# Antibody variants against a minor capsid protein

The antibody Fv studied here covers a patch of a minor capsid protein made of strands and adjoining loops, with hydrophobic side chains lying among charged ones. All structures and binding outcomes below are computed, not measured.

Target: MEDLQDVYCKVAAKSMDNPFKPGSVYKYSKDLNLVYDADGIPHTLGTFENHGPLEAHVDYFDAKSPVLAMFVEV

Starting Fv: VH: QVQLVQSGAEVKKTGSSVKVSCKASGYNFNSFFVHWVRQAPGQALEWMGHFAVSSDSPKYNDKFKGRVTLTVDRSMSTAYMELSSLRSEDTAMYYCKTIHDDLEYWGQGTMVTVSS VL: DIVMTQSPDSLAVSLGERATINCKSSQSLYDKSLQINFLTWYQQKPGQPPKLLIYWASNRESGVPDRFSGSGSGTDFTLTISSLQAEDVAVYYCQNDYTLVLTFGQGTKVEIK

Predicted starting complex, target first:
Amino acid sequence: MEDLQDVYCKVAAKSMDNPFKPGSVYKYSKDLNLVYDADGIPHTLGTFENHGPLEAHVDYFDAKSPVLAMFVEV
Amino acid sequence: QVQLVQSGAEVKKTGSSVKVSCKASGYNFNSFFVHWVRQAPGQALEWMGHFAVSSDSPKYNDKFKGRVTLTVDRSMSTAYMELSSLRSEDTAMYYCKTIHDDLEYWGQGTMVTVSS
Amino acid sequence: DIVMTQSPDSLAVSLGERATINCKSSQSLYDKSLQINFLTWYQQKPGQPPKLLIYWASNRESGVPDRFSGSGSGTDFTLTISSLQAEDVAVYYCQNDYTLVLTFGQGTKVEIK
């Protein structure tokens, strides 16, 4: 099994269908670039910059789409 | 819905240890992330450390020089802060705090009084 | 660690007058992608835990009177009480909320002149 690390949800878009809650900790695969929600469903982080925040976007394939959630490494 | 309930006040002698509990309810404890903060009478708030339950992982403020130990009991949904080698300067109100679903929650506080 | 420095340490203001509290961080609390400043203001009255007033530098928490406002960006932040009321006598703290290593300003005690 790939090593998973903890990430902390700092911000989540306010939506009834947002699987991420600010203040909660989630598992993150750096190798696969995936964050797993509370139900174990993977979400690809859509925007990476070196030393930048870990962000999932509403549309993974569109880095200009709104941020779904932003995470900080624990 | 989320509630943090802390253990009662403690009176301790210098050189002893204290262990403060913080029971969480209304929350999925496996995703719980708790901060411990203290405040000496008339003084500023001071961060002691945090604990991420999912990784069983603490982080400490180096100011305490290894005197702080943070743990959890998953079966009781309870976080613990132990401070060893107590000094009179450790007399303070001790708080646990968390954020859940974008809302901030504080425990009611635990007064620890250290006397010789 | 991000060092938070408040000024002044204490402030005496007449009822109905403006109180201004400054907070400076040793590093920027601004996130460019989200356009959020991760700075929190607390009010604390004796015998109580801190009460959240302002999050993200300028957003009032629910139930906080509109005489409280926050402003600033990056490293320089201000809490303003536009018309001081008797119930506003308290100590006010700024907090770094950018990292998971929380740091607090030393506090500003606000009193009635």

Numbering runs sequentially along each chain rather than following an antibody scheme. Binder residues are marked VH or VL, and unmarked residues are the target's. Each variant is compared with the parent, the best design so far.

## 1. VL Tyr98Phe

VL Tyr98, in CDR-L3, only grazes Lys10. What is the predicted net effect of this swap on binding?

Essentially none, so the parent stays. Phenylalanine grazes Lys10 too, suggesting the hydroxyl contributes little.

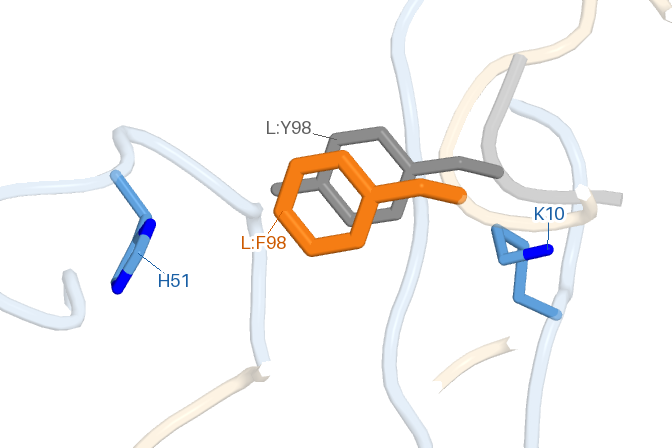
VL Tyr98Phe near Lys10 and His51, with the old side chain gray, the new one orange and target residues blue. These views use one predicted model apiece and draw its polar contacts as dashes; the text counts only contacts that most of the models share.

## 2. VH Phe33Gly, VH Asp101Asn, VL Leu100Ile

VH Phe33 rests against Tyr8, Val25 and Val74, and VL Leu100 against Tyr8 and Val74. VH Asp101 touches Lys21 and shares a backbone hydrogen bond with Pro22. Is predicted binding worse or better?

Worse. VH Gly33 gains a backbone bond to Gly23, but the ring's packing disappears, as do the Lys21 contact of VH 101 and CDR-H2's bonds to Asp6. VL Ile100 keeps both partners. Uncovering hydrophobic surface may be the cost, though no swap is isolated.

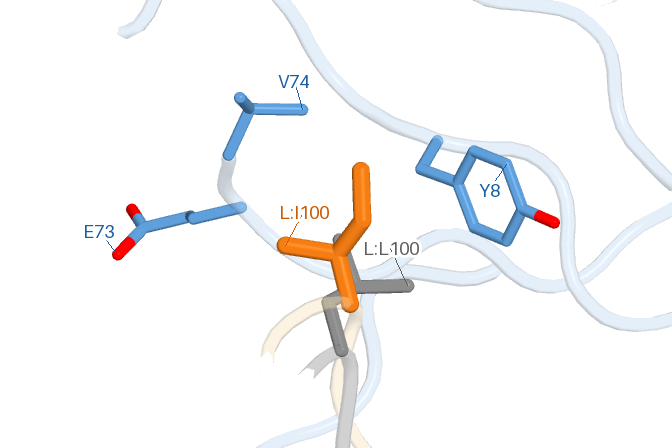
VL Leu100Ile beside Tyr8, Glu73 and Val74.

## 3. VL Leu100Val

VL Leu100 reaches from CDR-L3 to Tyr8 and Val74. How does this swap affect the modelled bound state?

It is greatly destabilised, and no reliable pose emerges. Valine is shorter and branches next to the backbone, so it may fail to fill the space against those two residues.

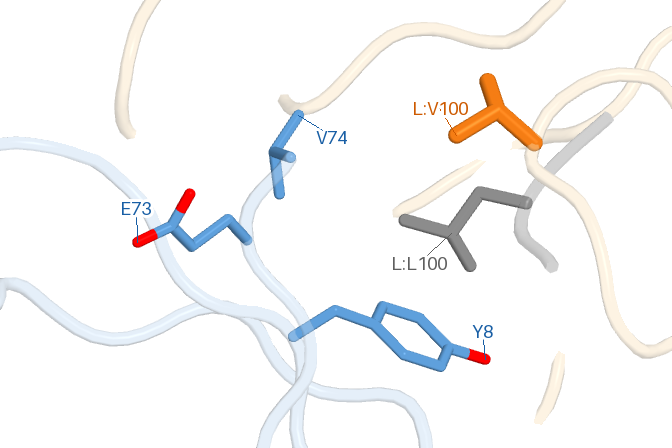
VL Leu100Val laid onto the parent's pose, near Tyr8, Glu73 and Val74.

## 4. VH Ser31Tyr, VL Ser33Gln, VL Leu100Pro

VH Ser31 skims Gly23, Ser24 and Val25, VL Ser33 hydrogen-bonds to Glu55, and VL Leu100 meets Tyr8 and Val74. Do the predictions support taking these swaps into affinity maturation?

No; they seem to undermine binding severely, leaving the pose uncertain. Losing the leucine could suffice, given variant 3, but enlarging either serine may also matter.

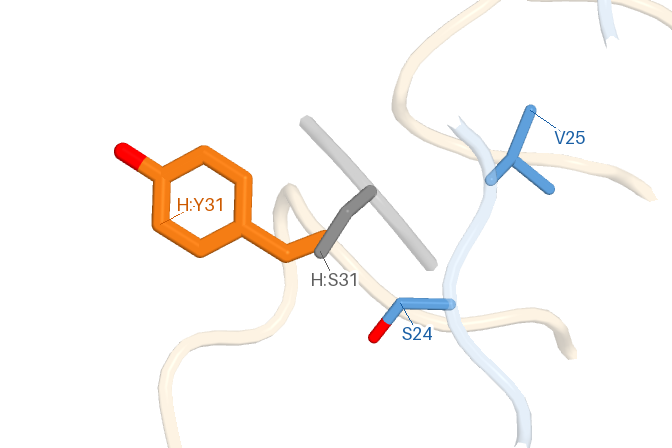
VH Ser31Tyr laid onto the parent's pose, near Ser24 and Val25.

## 5. VH Ser55Leu, VL Leu34Ile, VL Glu61Gln, VL Leu100Gly

VH Ser55 hydrogen-bonds to Asp6, VL Leu34 covers Val11, Val67 and Met70, and VL Leu100 covers Tyr8 and Val74. VL Glu61 has no lasting contact. Is predicted binding enhanced?

No, it is sharply diminished, with no dependable placement. Glycine removes the whole side chain at VL 100, a plausible cause that leaves the other swaps unjudged.

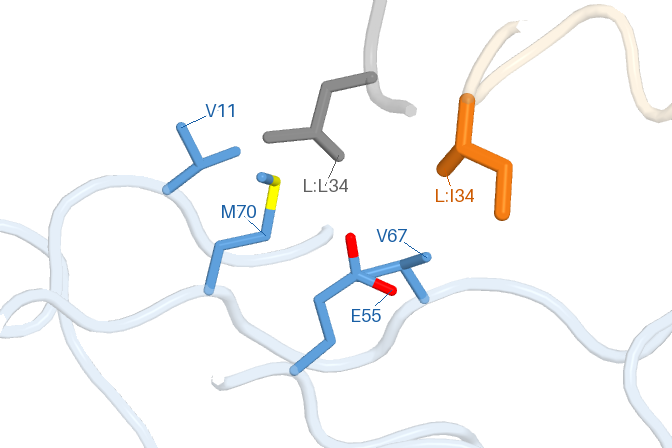
VL Leu34Ile among Val11, Glu55, Val67 and Met70.

## 6. VH Ser54His

VH Ser54, in CDR-H2, hydrogen-bonds to Asp6. Does histidine bring stronger predicted binding?

No; it roughly matches the parent, which stays. Histidine keeps the bond and also leans on Val25 and Lys27, so added contact need not mean a gain.

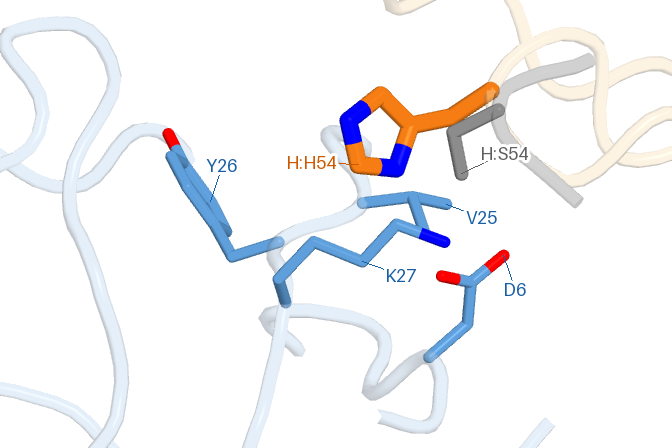
VH Ser54His near Asp6, Val25, Tyr26 and Lys27.

## 7. VL Asp31Glu

VL Asp31, in CDR-L1, touches Met70 and sits near the like-charged Glu55. What is the expected net effect on binding?

A gain, and this variant becomes the parent. Glutamate has the same neighbours and charge, so the contacts do not explain it. Its extra length might let the carboxylate settle more comfortably.

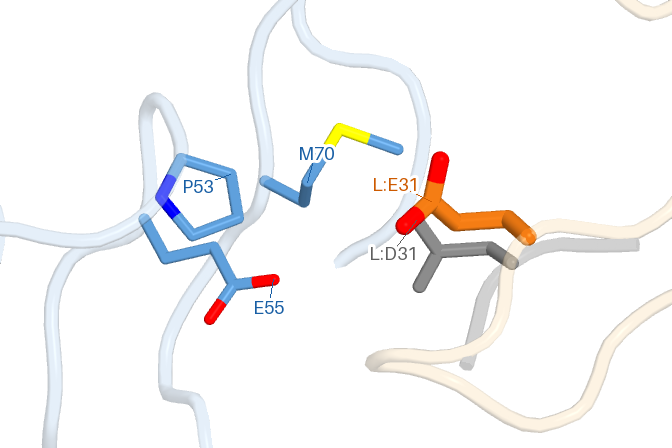
VL Asp31Glu near Pro53, Glu55 and Met70.

## 8. VH Phe33Ile, VH Ser55Thr, VH Asp101Tyr, VH Asp102Thr

VH Phe33 covers Tyr8, Val25 and Val74, and VH Ser55 bonds to Asp6. In CDR-H3, VH Asp101 touches Lys21, VH Asp102 forms a salt bridge with Lys14, and both bond to Pro22's backbone. Is modelled binding better or worse?

Worse, and the pose shifts. VH Tyr101 finds Tyr8, Lys10 and Pro22, but VH Thr102 loses its hold, VH Ile33 retains only Tyr8, and CDR-H2's bonds to Asp6 vanish. The new packing apparently cannot replace the polar anchors.

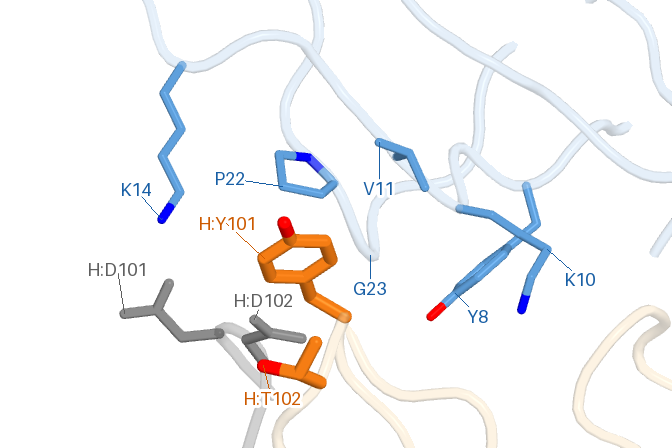
VH Asp101Tyr and Asp102Thr near Tyr8, Lys10, Lys14 and Pro22, with the parent laid onto the new pose.

## 9. VH Ser31Lys, VH Ser55Asn, VL Ile36Tyr

VH Ser31 shares a backbone bond with Val25, VH Ser55 bonds to Asp6, and VL Ile36 brushes Val11. What happens to the predicted bound state?

It is strongly destabilised, with no trustworthy pose. All three side chains grow, so crowding is possible, but its source cannot be located.

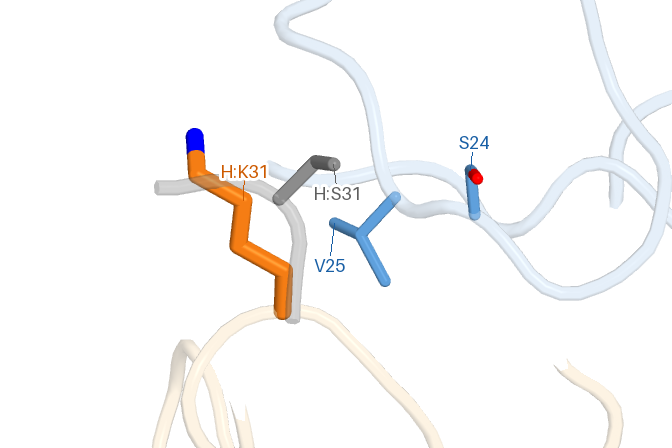
VH Ser31Lys beside Ser24 and Val25.

## 10. VH Ile99Val

VH Ile99, in CDR-H3, lies against Gly23. Should this swap go into affinity maturation?

It is optional; predicted binding seems unaffected, and the parent stays. Valine still reaches Gly23, so the extra carbon looks dispensable.

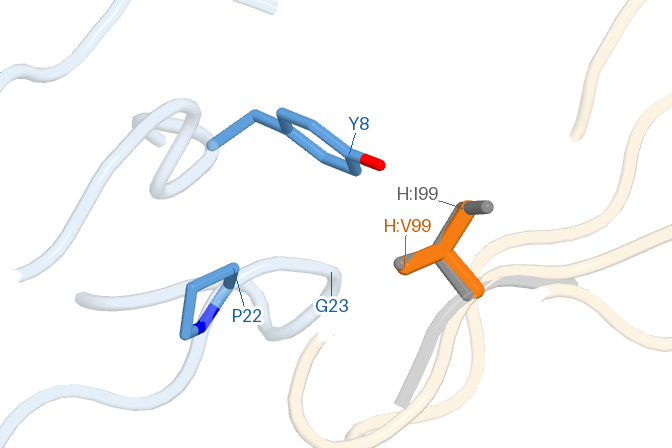
VH Ile99Val near Tyr8, Pro22 and Gly23.

## 11. VH Phe32Met, VH Phe33Leu, VH Val34Leu, VH Ser57Thr

Of these residues, only VH Phe33 in CDR-H1 has steady partners: Tyr8, Val25 and Val74. Is computed binding enhanced?

Yes, and all four swaps carry forward. VH Leu33 keeps those partners, so an aromatic ring appears unnecessary, and VH Met32 brushes Val25. CDR-H3 actually loses its Lys21 contact and a backbone bond to Pro22. The contacts leave the gain unexplained, and no single swap can claim it.

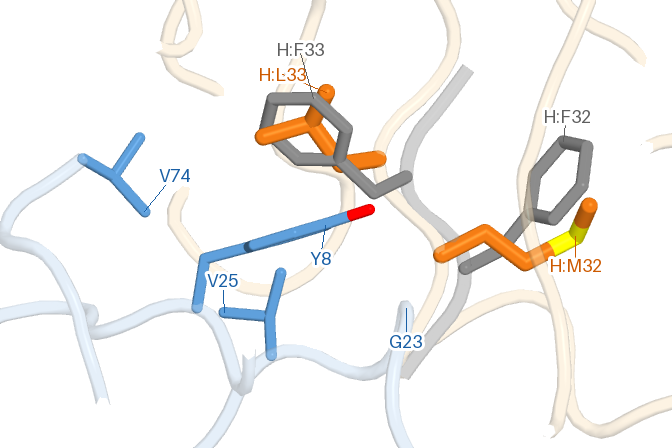
VH Phe33Leu and Phe32Met near Tyr8, Gly23, Val25 and Val74.

## 12. VH Val53Pro, VH Ser55Leu, VL Glu31Tyr

VH Val53 has no steady partner, VH Ser55 bonds to Asp6, and VL Glu31 touches Met70 close to Glu55. Does stronger predicted binding result?

Yes, and this becomes the parent. VL Tyr31 replaces a like-charge pairing with a hydrogen bond to Glu55, keeping Met70. VH Leu55 spreads over Leu4, Gln5, Asp6 and Lys27, with a backbone bond to Asp6. VH Thr57 now engages Asp6 and Val74, and VH Ala52 meets Val25. VH Pro53 makes no steady contact but may stiffen the loop.

Relieved repulsion and broader packing could both help. VH Ser55Leu also appeared in variant 5, a reminder that a group's outcome does not judge each member.

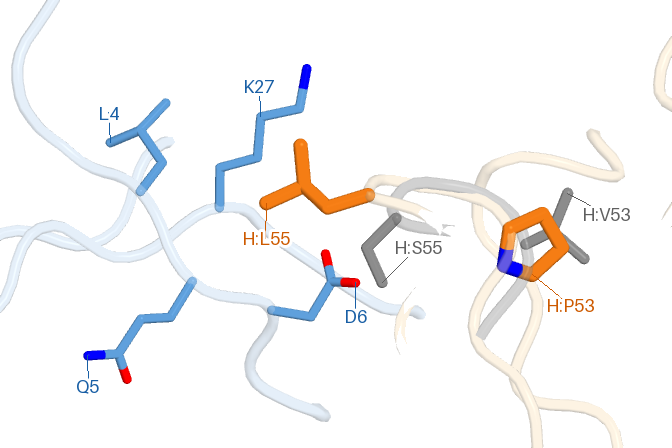
VH Ser55Leu and Val53Pro near Leu4, Gln5, Asp6 and Lys27.

## 13. VH Leu33Asn, VH Asp102Tyr, VL Ile36Leu

In this parent, VH Leu33 touches Tyr8, VH Asp102 pairs with Lys14 and touches Pro22, and VL Ile36 meets Val11. What is the net effect on predicted binding?

A large loss, with no credible pose. Putting an amide against hydrophobic surface and removing the charge that pairs with Lys14 are both plausible causes.

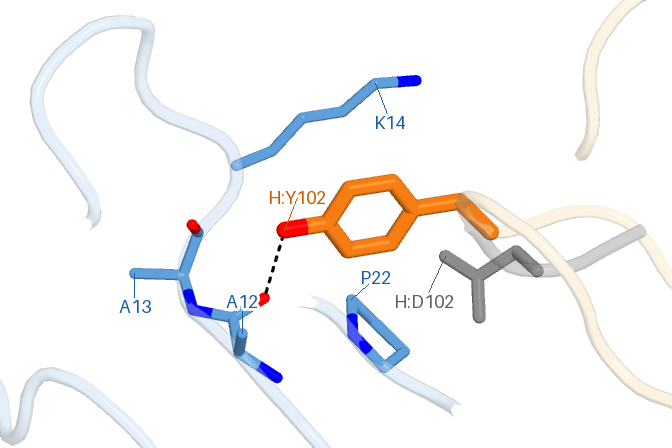
VH Asp102Tyr near Ala12, Ala13, Lys14 and Pro22.

## 14. VH Ser31Glu, VH Asp56Tyr, VL Trp56Val

VH Ser31 bonds to Val25 through its backbone, VH Asp56 grazes Asp6, and VL Trp56 in CDR-L2 touches Val11. Is expected binding worse or better?

Neither, so the parent stays. VH Glu31 keeps the backbone bond, which needs no particular side chain, and VH Tyr56 still only grazes Asp6. VL Val56 loses Val11, suggesting that contact is expendable unless offset elsewhere.

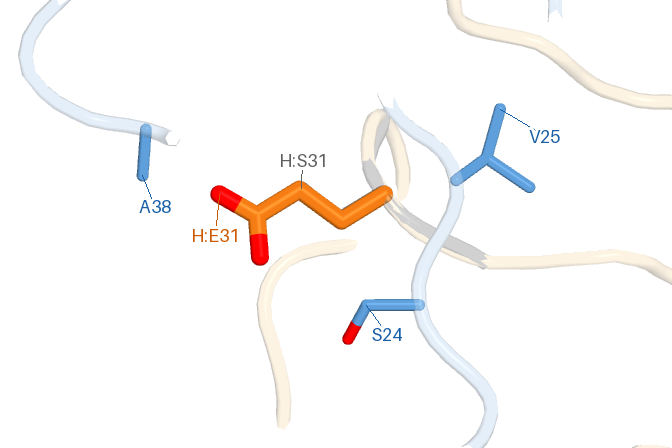
VH Ser31Glu near Ser24, Val25 and Ala38.

## 15. VH Tyr27Trp, VH Ala52Asn, VH Ser54Asp

VH Tyr27 hydrogen-bonds to Ser24, VH Ala52 touches Val25, and VH Ser54 bonds to Asp6. How does the modelled bound state respond?

It is destabilised. VH Trp27 loses the Ser24 bond. VH Asn52 gains a bond to Asp6, while VH Asp54 pairs with Lys27 but brings negative charge close to Asp6. VH Leu55 loses much of its grip, perhaps because repulsion displaces the loop.

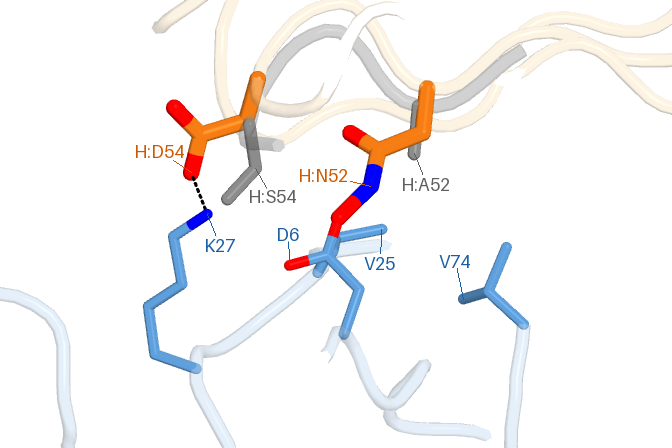
VH Ala52Asn and Ser54Asp near Asp6, Val25, Lys27 and Val74.

## 16. VH Ala52Asp, VL Tyr31His, VL Leu34Asn, VL Leu100Met

VH Ala52 touches Val25, and VL Tyr31 engages Glu55 and Met70. VL Leu34 covers Val11, Val67 and Met70, and VL Leu100 covers Tyr8, Val72 and Val74. Do these swaps merit affinity maturation?

No; predicted binding falls steeply and the pose is unresolved. Two hydrophobic contacts receive polar side chains, which probably suit them poorly, though the blame cannot be divided.

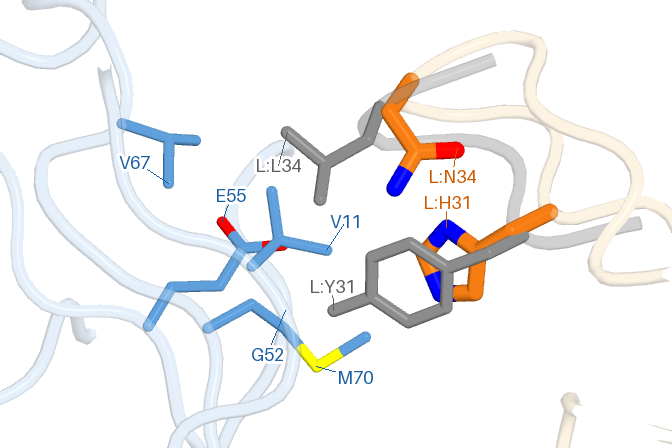
VL Tyr31His and Leu34Asn laid onto the parent's pose, near Val11, Glu55, Val67 and Met70.

## 17. VH Asp102Ser, VL Tyr31Glu, VL Leu100Met

VH Asp102 pairs with Lys14, VL Tyr31 engages Glu55 and Met70, and VL Leu100 covers Tyr8, Val72 and Val74. Is predicted binding enhanced?

No, it is greatly diminished. VH Ser102 makes a backbone bond to Pro22 but no salt bridge, VL Glu31 restores the like charge beside Glu55, and VL Met100 misses Val74. Each loss may contribute.

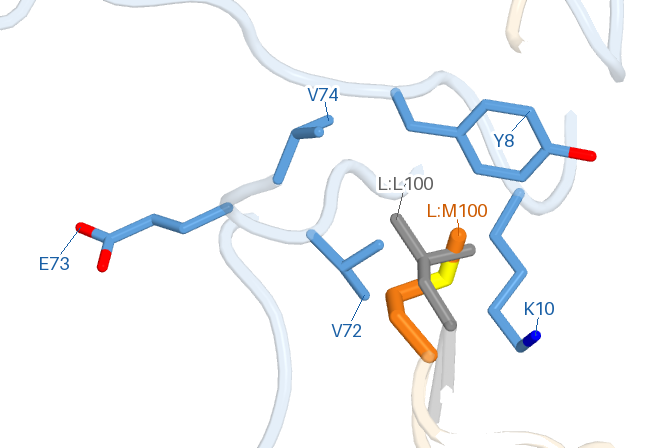
VL Leu100Met near Tyr8, Lys10, Val72, Glu73 and Val74.

## The best design

Variant 12 is the best overall, with a confidently modelled interface and far better predicted binding than the start. It carries VH Phe32Met, Phe33Leu, Val34Leu, Val53Pro, Ser55Leu and Ser57Thr, plus VL Asp31Tyr.

Final Fv: VH: QVQLVQSGAEVKKTGSSVKVSCKASGYNFNSMLLHWVRQAPGQALEWMGHFAPSLDTPKYNDKFKGRVTLTVDRSMSTAYMELSSLRSEDTAMYYCKTIHDDLEYWGQGTMVTVSS VL: DIVMTQSPDSLAVSLGERATINCKSSQSLYYKSLQINFLTWYQQKPGQPPKLLIYWASNRESGVPDRFSGSGSGTDFTLTISSLQAEDVAVYYCQNDYTLVLTFGQGTKVEIK

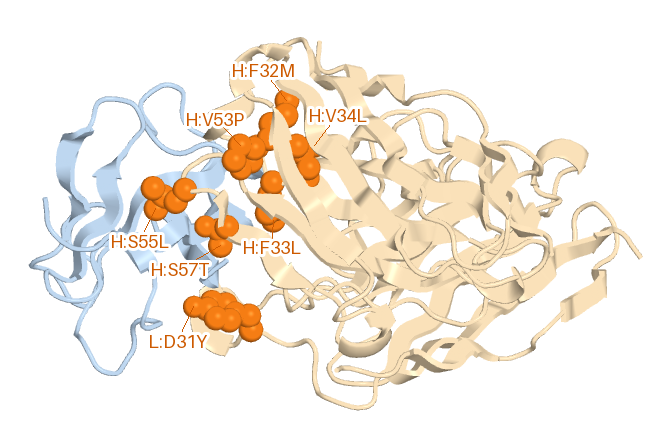
The final complex, with the target pale blue, the binder pale orange and side chains that differ from the start as orange spheres.

## What this target wants

The predictions favor hydrophobic cover for Tyr8 and the nearby valines, from leucines at VL 100 and VH 33. Every variant replacing VL Leu100 fares worse, although only valine is tested alone. VL Leu34 and VL Phe38 cover Val11 and Met70.

Around the charged residues, they favor VH Asp102 facing Lys14, neutral hydrogen-bond donors at VH 54 and VH 57 facing Asp6, and VL Tyr31 with VL Ser33 facing Glu55. Leucine at VH 55 adds packing. VL Asp97 pairs with Lys10 in both the starting and final designs, but is never tested.

The changes to avoid are shortening VL 100, placing polar side chains on the hydrophobic contacts, giving up the Lys14 salt bridge, and setting acids beside Asp6 or Glu55. Most of these predictions come from grouped swaps, so they support the overall pattern more firmly than any single choice.